Designing a minibinder against a ChrR cupin-like domain

The target is a ChrR cupin-like domain protein from Burkholderiaceae, with this sequence: MTHKDIAIHEANAGRRLHTIEEHAWAPMLIEGTRHPGFWIIPIVDDESGAWTSYWMRLDAGAKSLFHTHASTELLFVMDGIYTDQDGTDFSPRQAVTYPAGTSHWSHSREGCTVLVVTNAESTL

The starting binder has 93 residues: MSREVVEEFVDELADILRERGAKVRIRDFQGDLILAAKYKGVPVALVEEKGKIYIFFNFSEENVLILSEDQLDSLEDKFLEKADEVLEEVARS

A model of the two together, with the target as the first chain:
């Protein structure tokens, strides 16, 4: 390992790899209420309020409870189709954003996997 | 259910699983404790909701063990019994 290789290695010291492990899915709760058929794998949960991210999987036929987004949410479809309450489908490689304060329910007819990133709308 | 009681269920189930060779992940997500593991090939997840402990097997809303706060002493026996039932079902499929 050369001197440059050592320096590059130190620059990556805070890097963390997150991978979906299929046995790591856990039931999703929003404000203490379970959303049946929704499963998550946490990636980042920054309690300072900067942001949160997680993978989310919906079983085929899963429907969320009606809920309000506490923070701006970005949702990126990795696999399957994520469907909003108005019937709009989001397909793999599409991203949708929900401003804080918006409310809806969502579902997936055949199941899907998405990446979710949330962000504080205001810092107090 | 108090955070301390949830921690007792999580810690006890983790011990049961680790003693039997399972890899266990315990995470705090938005204030909720989450346990996830793979027990003899079967996914197992524990969460608390509104005073009840839910232990899900094989990602199934129909394969669930539900425990109240006063059932911590019963956790091991009930978990192993349910897990054996699920393992037998998986082995036949």
């Amino acid at each position: 390992m050369t001197h440059k290789d050592i320096a590059i290695h130190e620059a990556n010291a805070g890097r963390r790899l997150h991978t979906i492990e299929e046995h790591a899915w856990a039931p999703m709760l929003i404000e203490g209420t379970r959303h049946p058929g929704f499963w998550i794998i946490p990636i980042v949960d920054d309690e300072s309020g900067a942001w949160t991210s997680y993978w989310m999987r919906l079983d085929a036929g899963a429907k969320s409870l009606f809920h309000t987004h506490a923070s701006t949410e970005l949702l990126f479809v990795m696999d399957g189709i994520y469907t909003d309450q108005d019937g709009t489908d989001f397909s793999p490689r599409q991203a949708v954003t929900y401003p804080a304060g918006t409310s809806h329910w969502s579902h997936s007819r055949e199941g899907c996997t998405v990446l979710v990133v949330t962000n504080a709308e205001s810092t107090l | 259910m108090s955070r301390e009681v949830v921690e007792e269920f999580v810690d006890e189930l983790a011990d049961i699983l680790r003693e039997r060779g399972a890899k266990v992940r315990i995470r705090d997500f938005q204030g909720d404790l989450i346990l996830a593991a793979k027990y003899k090939g079967v996914p197992v997840a524990l969460v608390e909701e509104k005073g009840k402990i839910y232990i899900f097997f094989n990602f199934s809303e129909e394969n669930v063990l539900i425990l109240s706060e006063d059932q911590l002493d019963s956790l091991e026996d009930k978990f192993l019994e349910k897990a054996d039932e699920v393992l037998e079902e998986v082995a036949r499929s």

The site runs along the target from E21 through a long loop to the strand holding W39, I40 and P42, and takes in D45, T52, Y54 and R57. The binder meets it with four strands and their neighbouring loops. Each new design is compared with the best so far, which we call the working design. All structures and binding effects here come from computation, and none has been measured.

Design 1. E to Q at position 49 is worth a look, because it is predicted to impair binding severely. In the starting binder, E49 sits on the third strand against target L29, T33 and R34, forming a salt bridge with R34 and a hydrogen bond to its backbone. With glutamine, the model cannot place the binder reliably. The shape is nearly unchanged, so the missing negative charge is the likely cause. We keep the starting binder.

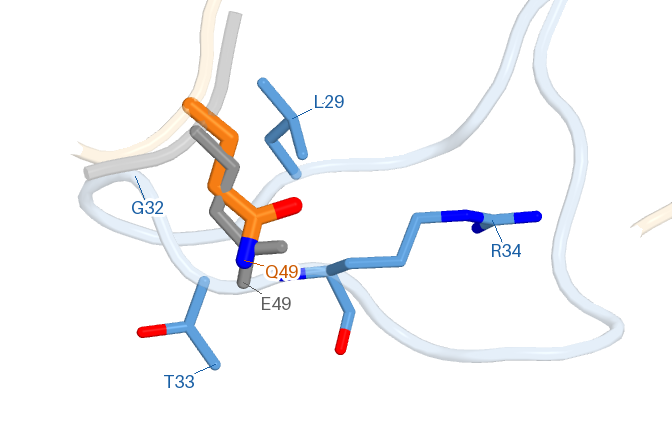
E to Q at binder position 49 beside target L29, G32, T33 and R34, with the old side chain gray, the new one orange and the target's residues blue. Here and below, any dashes link polar atoms that lie close in one sampled model; the description keeps to bonds found in a majority of the models.

Design 2. Predicted binding after E to Y at position 49 is far worse than that of the working design. Again there is no dependable structure from which to read contacts. Tyrosine offers a ring that could lie against target R34, but like glutamine it has no charge to pair with it. E49 stays.

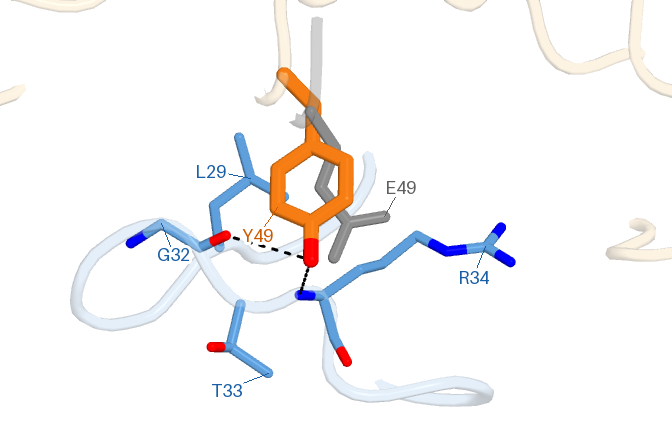
E to Y at binder position 49, with target L29, G32, T33 and R34.

Design 3. Once A to S at position 45 is introduced, the binder is predicted to bind more tightly. This third-strand residue rests against target A26 and P27 both before and after, while binder I34 gains contact with target P42. Serine remains small and adds a hydroxyl near the target's loop backbone, which may suit the spot, although the contacts do not clearly explain the gain. This becomes the working design.

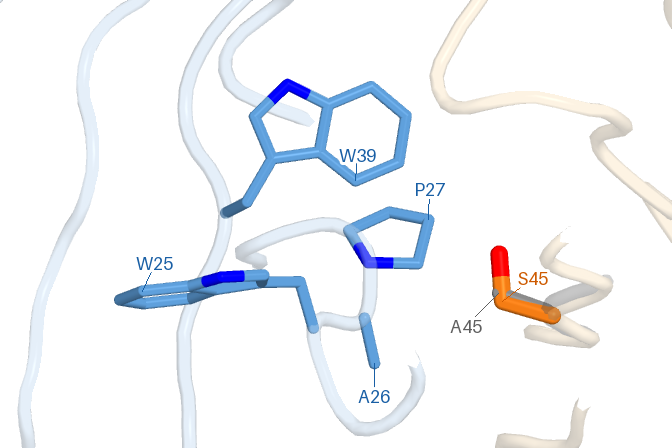
A to S at binder position 45, with target W25, A26, P27 and W39.

Design 4. F to D at position 59 deserves a look, because it improves predicted binding. In this binder loop, phenylalanine lies against target W25, W39 and R57. Aspartate still touches W25, hydrogen bonds to that residue's backbone, and uses its own backbone to bond with R57. Elsewhere, binder R27 pairs with target D45, binder K38 bonds to the backbone of target E21, and binder P43 meets target A24. Binder R25 loses its salt bridge to target E21, and binder I34 leaves target P42. A smaller residue may let the binder settle more comfortably. We carry D59 forward alongside S45.

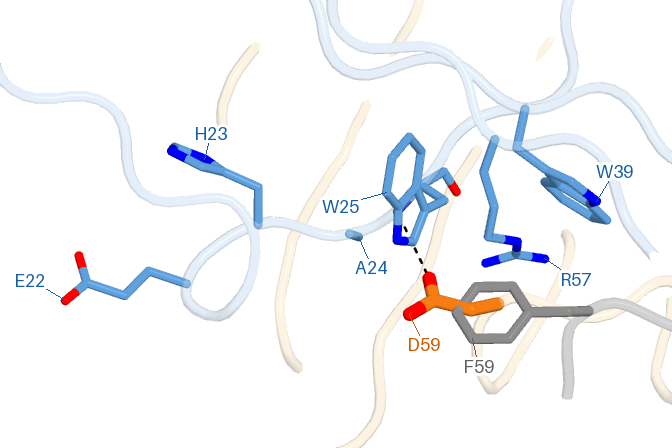
F to D at binder position 59, with target E22, H23, A24, W25, W39 and R57.

Design 5. After V to S at position 44 and E to R at position 61, predicted binding is much worse than that of the working design. Binder position 44, on the third strand, only grazes target A24 with either side chain. In the loop, binder E61 touches target P36 and W39 and bonds to the backbone of G37. Arginine keeps the W39 contact and bonds to the backbone of target H35 and F38, but brings a positive charge close to target R34. Binder F56 also loses touch with R34. Repulsion is plausible, though losing a strand-favoring valine could contribute too. Neither replacement is kept.

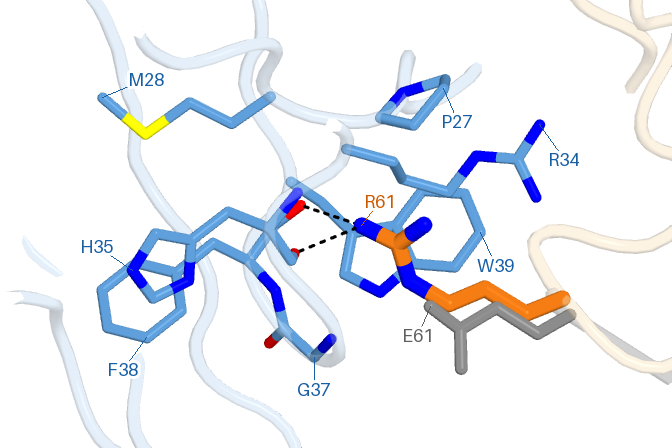
E to R at binder position 61, with target P27, M28, R34, H35, G37, F38 and W39.

Design 6. With K to S at position 38 and D to W at position 59, the binder becomes a far weaker one in the prediction. On the second strand, binder position 38 trades its bond to the backbone of target E21 for contact with H23. Tryptophan spreads over target E22, W25, W39 and R57, but gives up the hydrogen bonds of the aspartate. The binder's first strand rearranges its contacts too: R25 regains target E21, while R27 loses target D45. A large ring may be awkward at position 59, but we cannot separate its effect from that of removing the lysine. Both replacements are dropped.

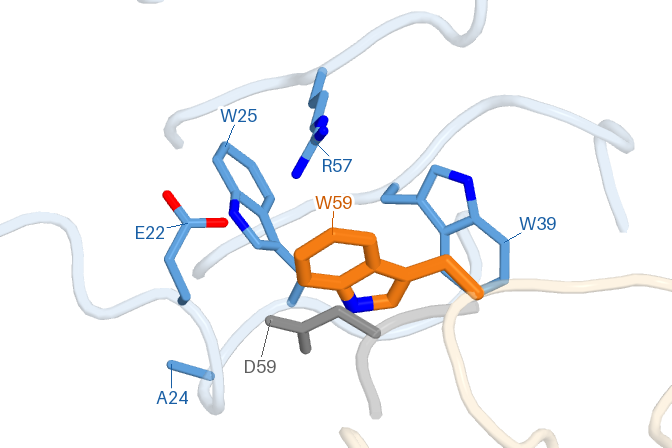
D to W at binder position 59, with target E22, A24, W25, W39 and R57.

Design 7. E to M at position 61 merits attention, because it is expected to impair binding. Methionine holds on to target W39 but loses the contact with P36 and the bond to the backbone of G37. Binder E49 picks up target L29, evidently without making up the difference. Together with design 5, this suggests that an acidic hydrogen bond acceptor suits this spot near target R34 better than a greasy or positive side chain. E61 stays.

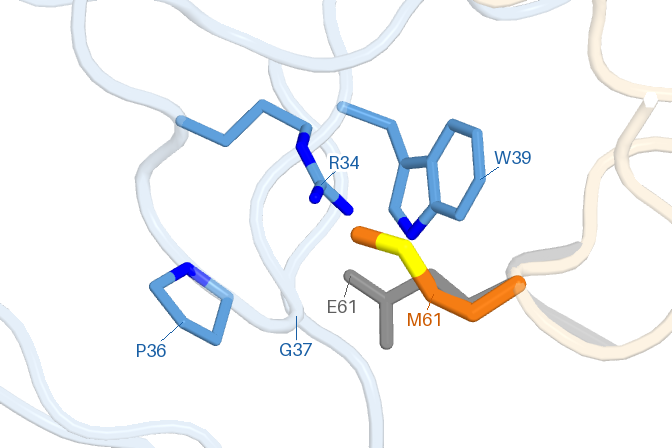
E to M at binder position 61, with target R34, P36, G37 and W39.

Design 8. Computed binding after Q to R at position 30 is on par with that of the working design. Glutamine, in the loop after the binder's first strand, only brushes target Y54. Arginine reaches toward target T52, T118 and S122 as well, but just as lightly. The extra length and charge seem to find no firm partner, and we keep Q30.

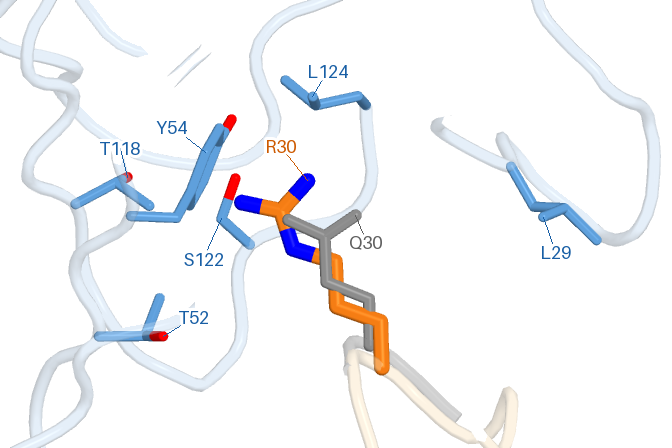
Q to R at binder position 30, with target L29, T52, Y54, T118, S122 and L124.

Design 9. Once D to N at position 32 is introduced, predicted binding is neither tighter nor weaker. Both side chains, on the binder's second strand, lean on target L29, although binder E49 loses contact with target T33. Compare design 1, which also turns an acid into an amide. Here the neighbour is a leucine, so the charge probably has little to do. The working design is unchanged.

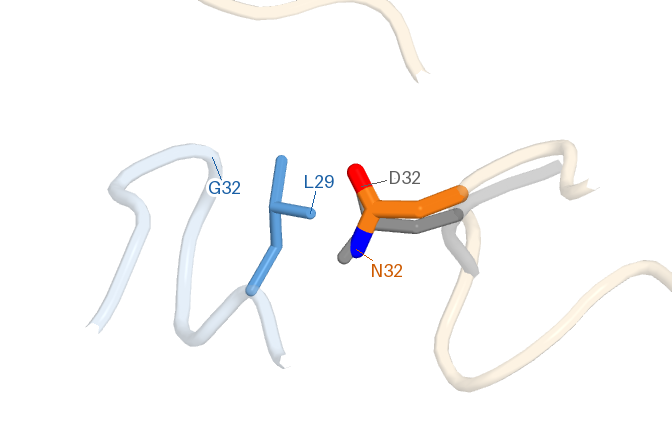
D to N at binder position 32, with target L29 and G32.

Design 10. The pairing of A to R at position 37 with E to Q at position 49 is worth examining, because it sharply impairs predicted binding. Binder A37, on the second strand, scarcely reaches target A24, and arginine adds only a glancing contact with target E22. Binder Q49 still lies against target T33 and R34, but the salt bridge and backbone hydrogen bond are gone. Binder R27 also loses its pairing with target D45, and binder R25 comes near the like-charged target R16. Glutamine alone does great harm in design 1, so we cannot say what the arginine adds. Neither is kept.

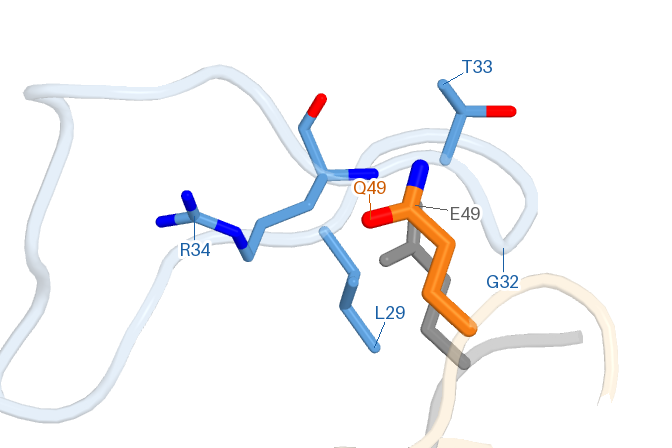
E to Q at binder position 49, with target L29, G32, T33 and R34.

Design 11. Predicted binding after P to D at position 43 and D to I at position 59 is better than that of the working design. On the third strand, binder D43 keeps the proline's contact with target A24 and adds a hydrogen bond to the backbone of target W25. Isoleucine gives up the hydrogen bonds of D59 and nestles against target W25, W39 and R57. Binder S45, which bonds to the W25 backbone in the working design, lets go of it, and the links from binder R27 to target D45 and from binder K38 to target E21 disappear. The pair may divide the work, with D43 satisfying the backbone while a compact hydrophobic residue covers the tryptophans. Neither is tested alone, and both enter the working design.

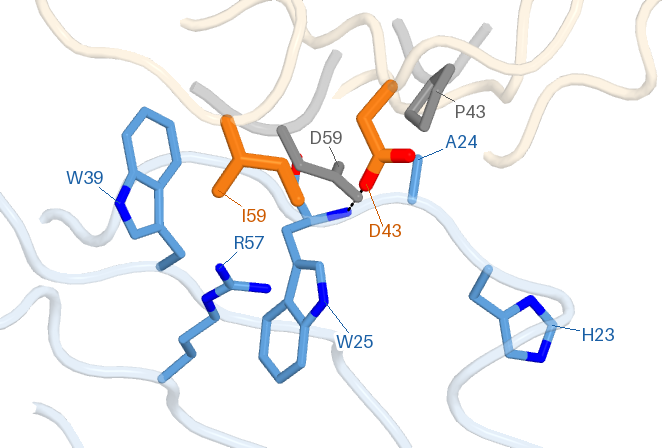
D to I at binder position 59 and P to D at position 43, with target H23, A24, W25, W39 and R57.

Design 12. With A to K at position 37, the binder is expected to become much weaker. The alanine hardly meets target A24, yet with lysine the model finds no trustworthy arrangement of the complex. The contacts do not explain this. Binder neighbours A36 and K38 face the target, so position 37 may point into the binder's own core, where a long charged residue would fit poorly. That would also be consistent with design 10. We keep A37.

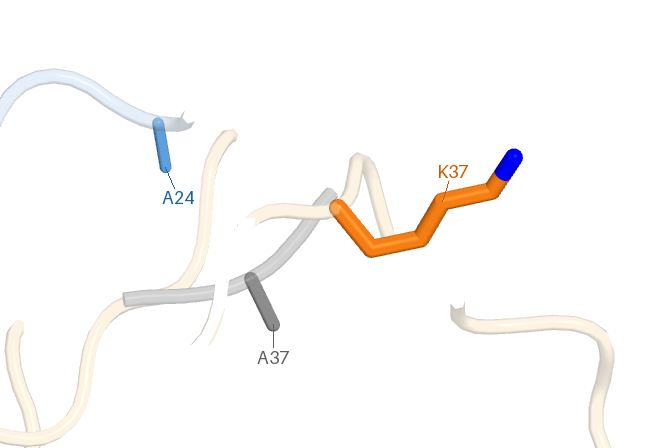
A to K at binder position 37, with target A24.

Design 13. E to A at position 49 with F to I at position 56 is worth a look, because the combination greatly impairs computed binding. In the working design, binder E49 pairs with target R34, while binder F56, on the fourth strand, lies against target P27, R34 and W39. After the replacements, the binder cannot be placed with confidence. Losing the acid could be enough, judging by the earlier designs, so the cost of losing the ring remains unknown. Both original residues stay.

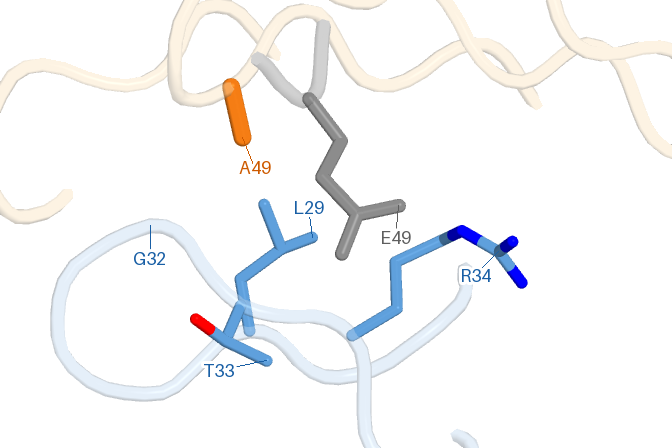
E to A at binder position 49, laid onto the earlier design's pose, with target L29, G32, T33 and R34.

Design 14. Modelled binding after R to S at position 25 is about level with that of the working design. On the binder's first strand, arginine touches target H23 and bonds to the backbone of target P42. Serine makes no lasting contact, but binder R27 recovers its salt bridge with target D45. Either that compensates, or R25 contributes little. The replacement is not adopted.

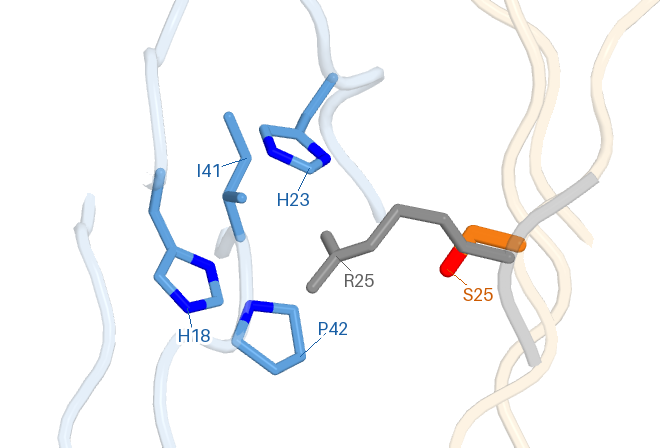
R to S at binder position 25, with target H18, H23, I41 and P42.

Design 15. Once R to K at position 25 is introduced, the binder is predicted to be neither tighter nor weaker. Lysine only skims target H23, and binder R27 takes over the bond to the backbone of target P42. As with serine, the neighbouring arginine finds a partner, which suggests an adaptable edge of the interface. We keep R25.

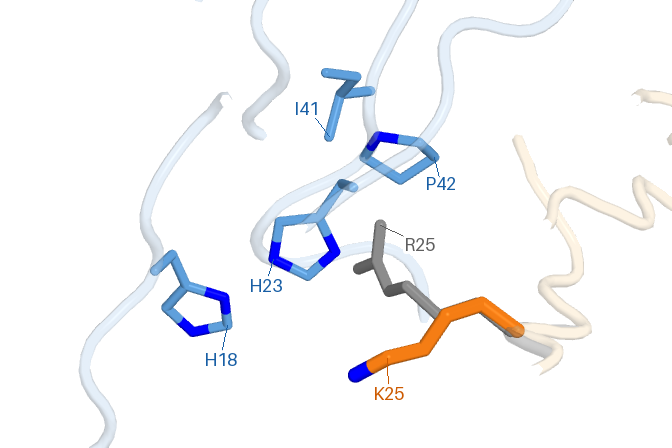
R to K at binder position 25, with target H18, H23, I41 and P42.

Design 16. S to P at position 60 deserves attention, because it is predicted to impair binding badly. The serine makes only slight contact with target W39, and proline makes no steady contact at all. The losses show up around it: binder I59 leaves target R57, binder E61 leaves target P36, and binder Y54 leaves target R34. Proline restricts the backbone and probably bends this loop out of its useful shape. S60 stays.

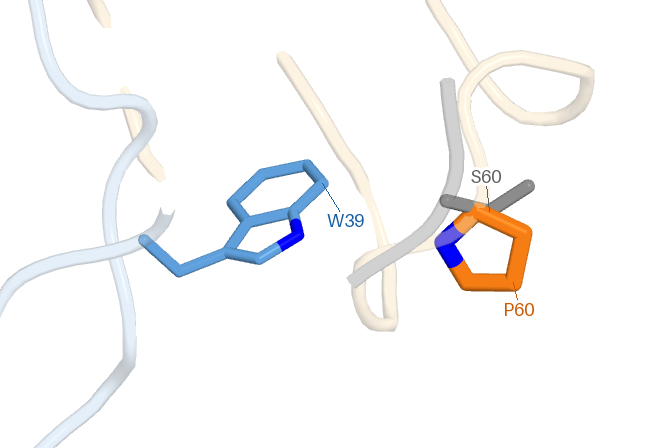
S to P at binder position 60, with target W39.

The best overall is design 11, which differs from the start by P to D at position 43, A to S at position 45 and F to I at position 59. Its predicted binding is far better than that of the starting binder, and its interface is modelled with confidence.

Its sequence is: MSREVVEEFVDELADILRERGAKVRIRDFQGDLILAAKYKGVDVSLVEEKGKIYIFFNISEENVLILSEDQLDSLEDKFLEKADEVLEEVARS

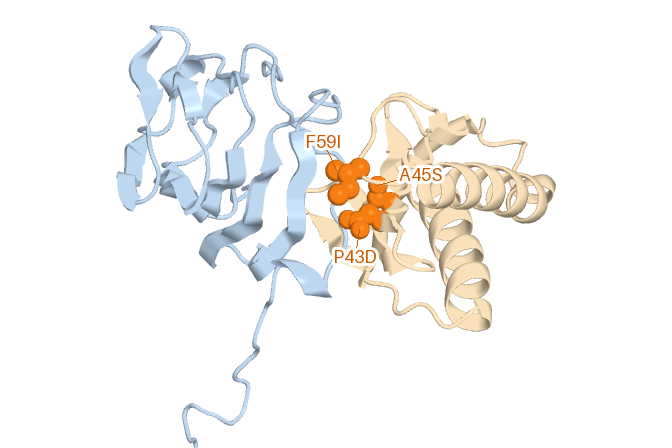
The whole final complex, with the target pale blue, the binder pale orange and the side chains that differ from the start shown as orange spheres.

So what does this target want? Above all, the predictions favor acidic side chains around target R34. Binder E49 forms a salt bridge with it and bonds to its backbone, and in the final model binder E61 also pairs with it while bonding to the backbone of target G37. Beside target W25 and W39, they favor a compact residue at binder position 59 over a large aromatic one, ideally isoleucine combined with aspartate at 43 for the W25 backbone. A small polar serine suits binder position 45.

Hydrophobic contacts complete the modelled interface, with binder F29 on target I40, P42 and Y54, binder V47 on target P27 and L29, and binder F56 on target P27, R34 and W39, though none is tested alone. Binder positions 25, 30 and 32 tolerate the replacements tried. The predictions argue against removing the acid at binder position 49 or 61, putting a long positive side chain at 37, or placing proline at 60.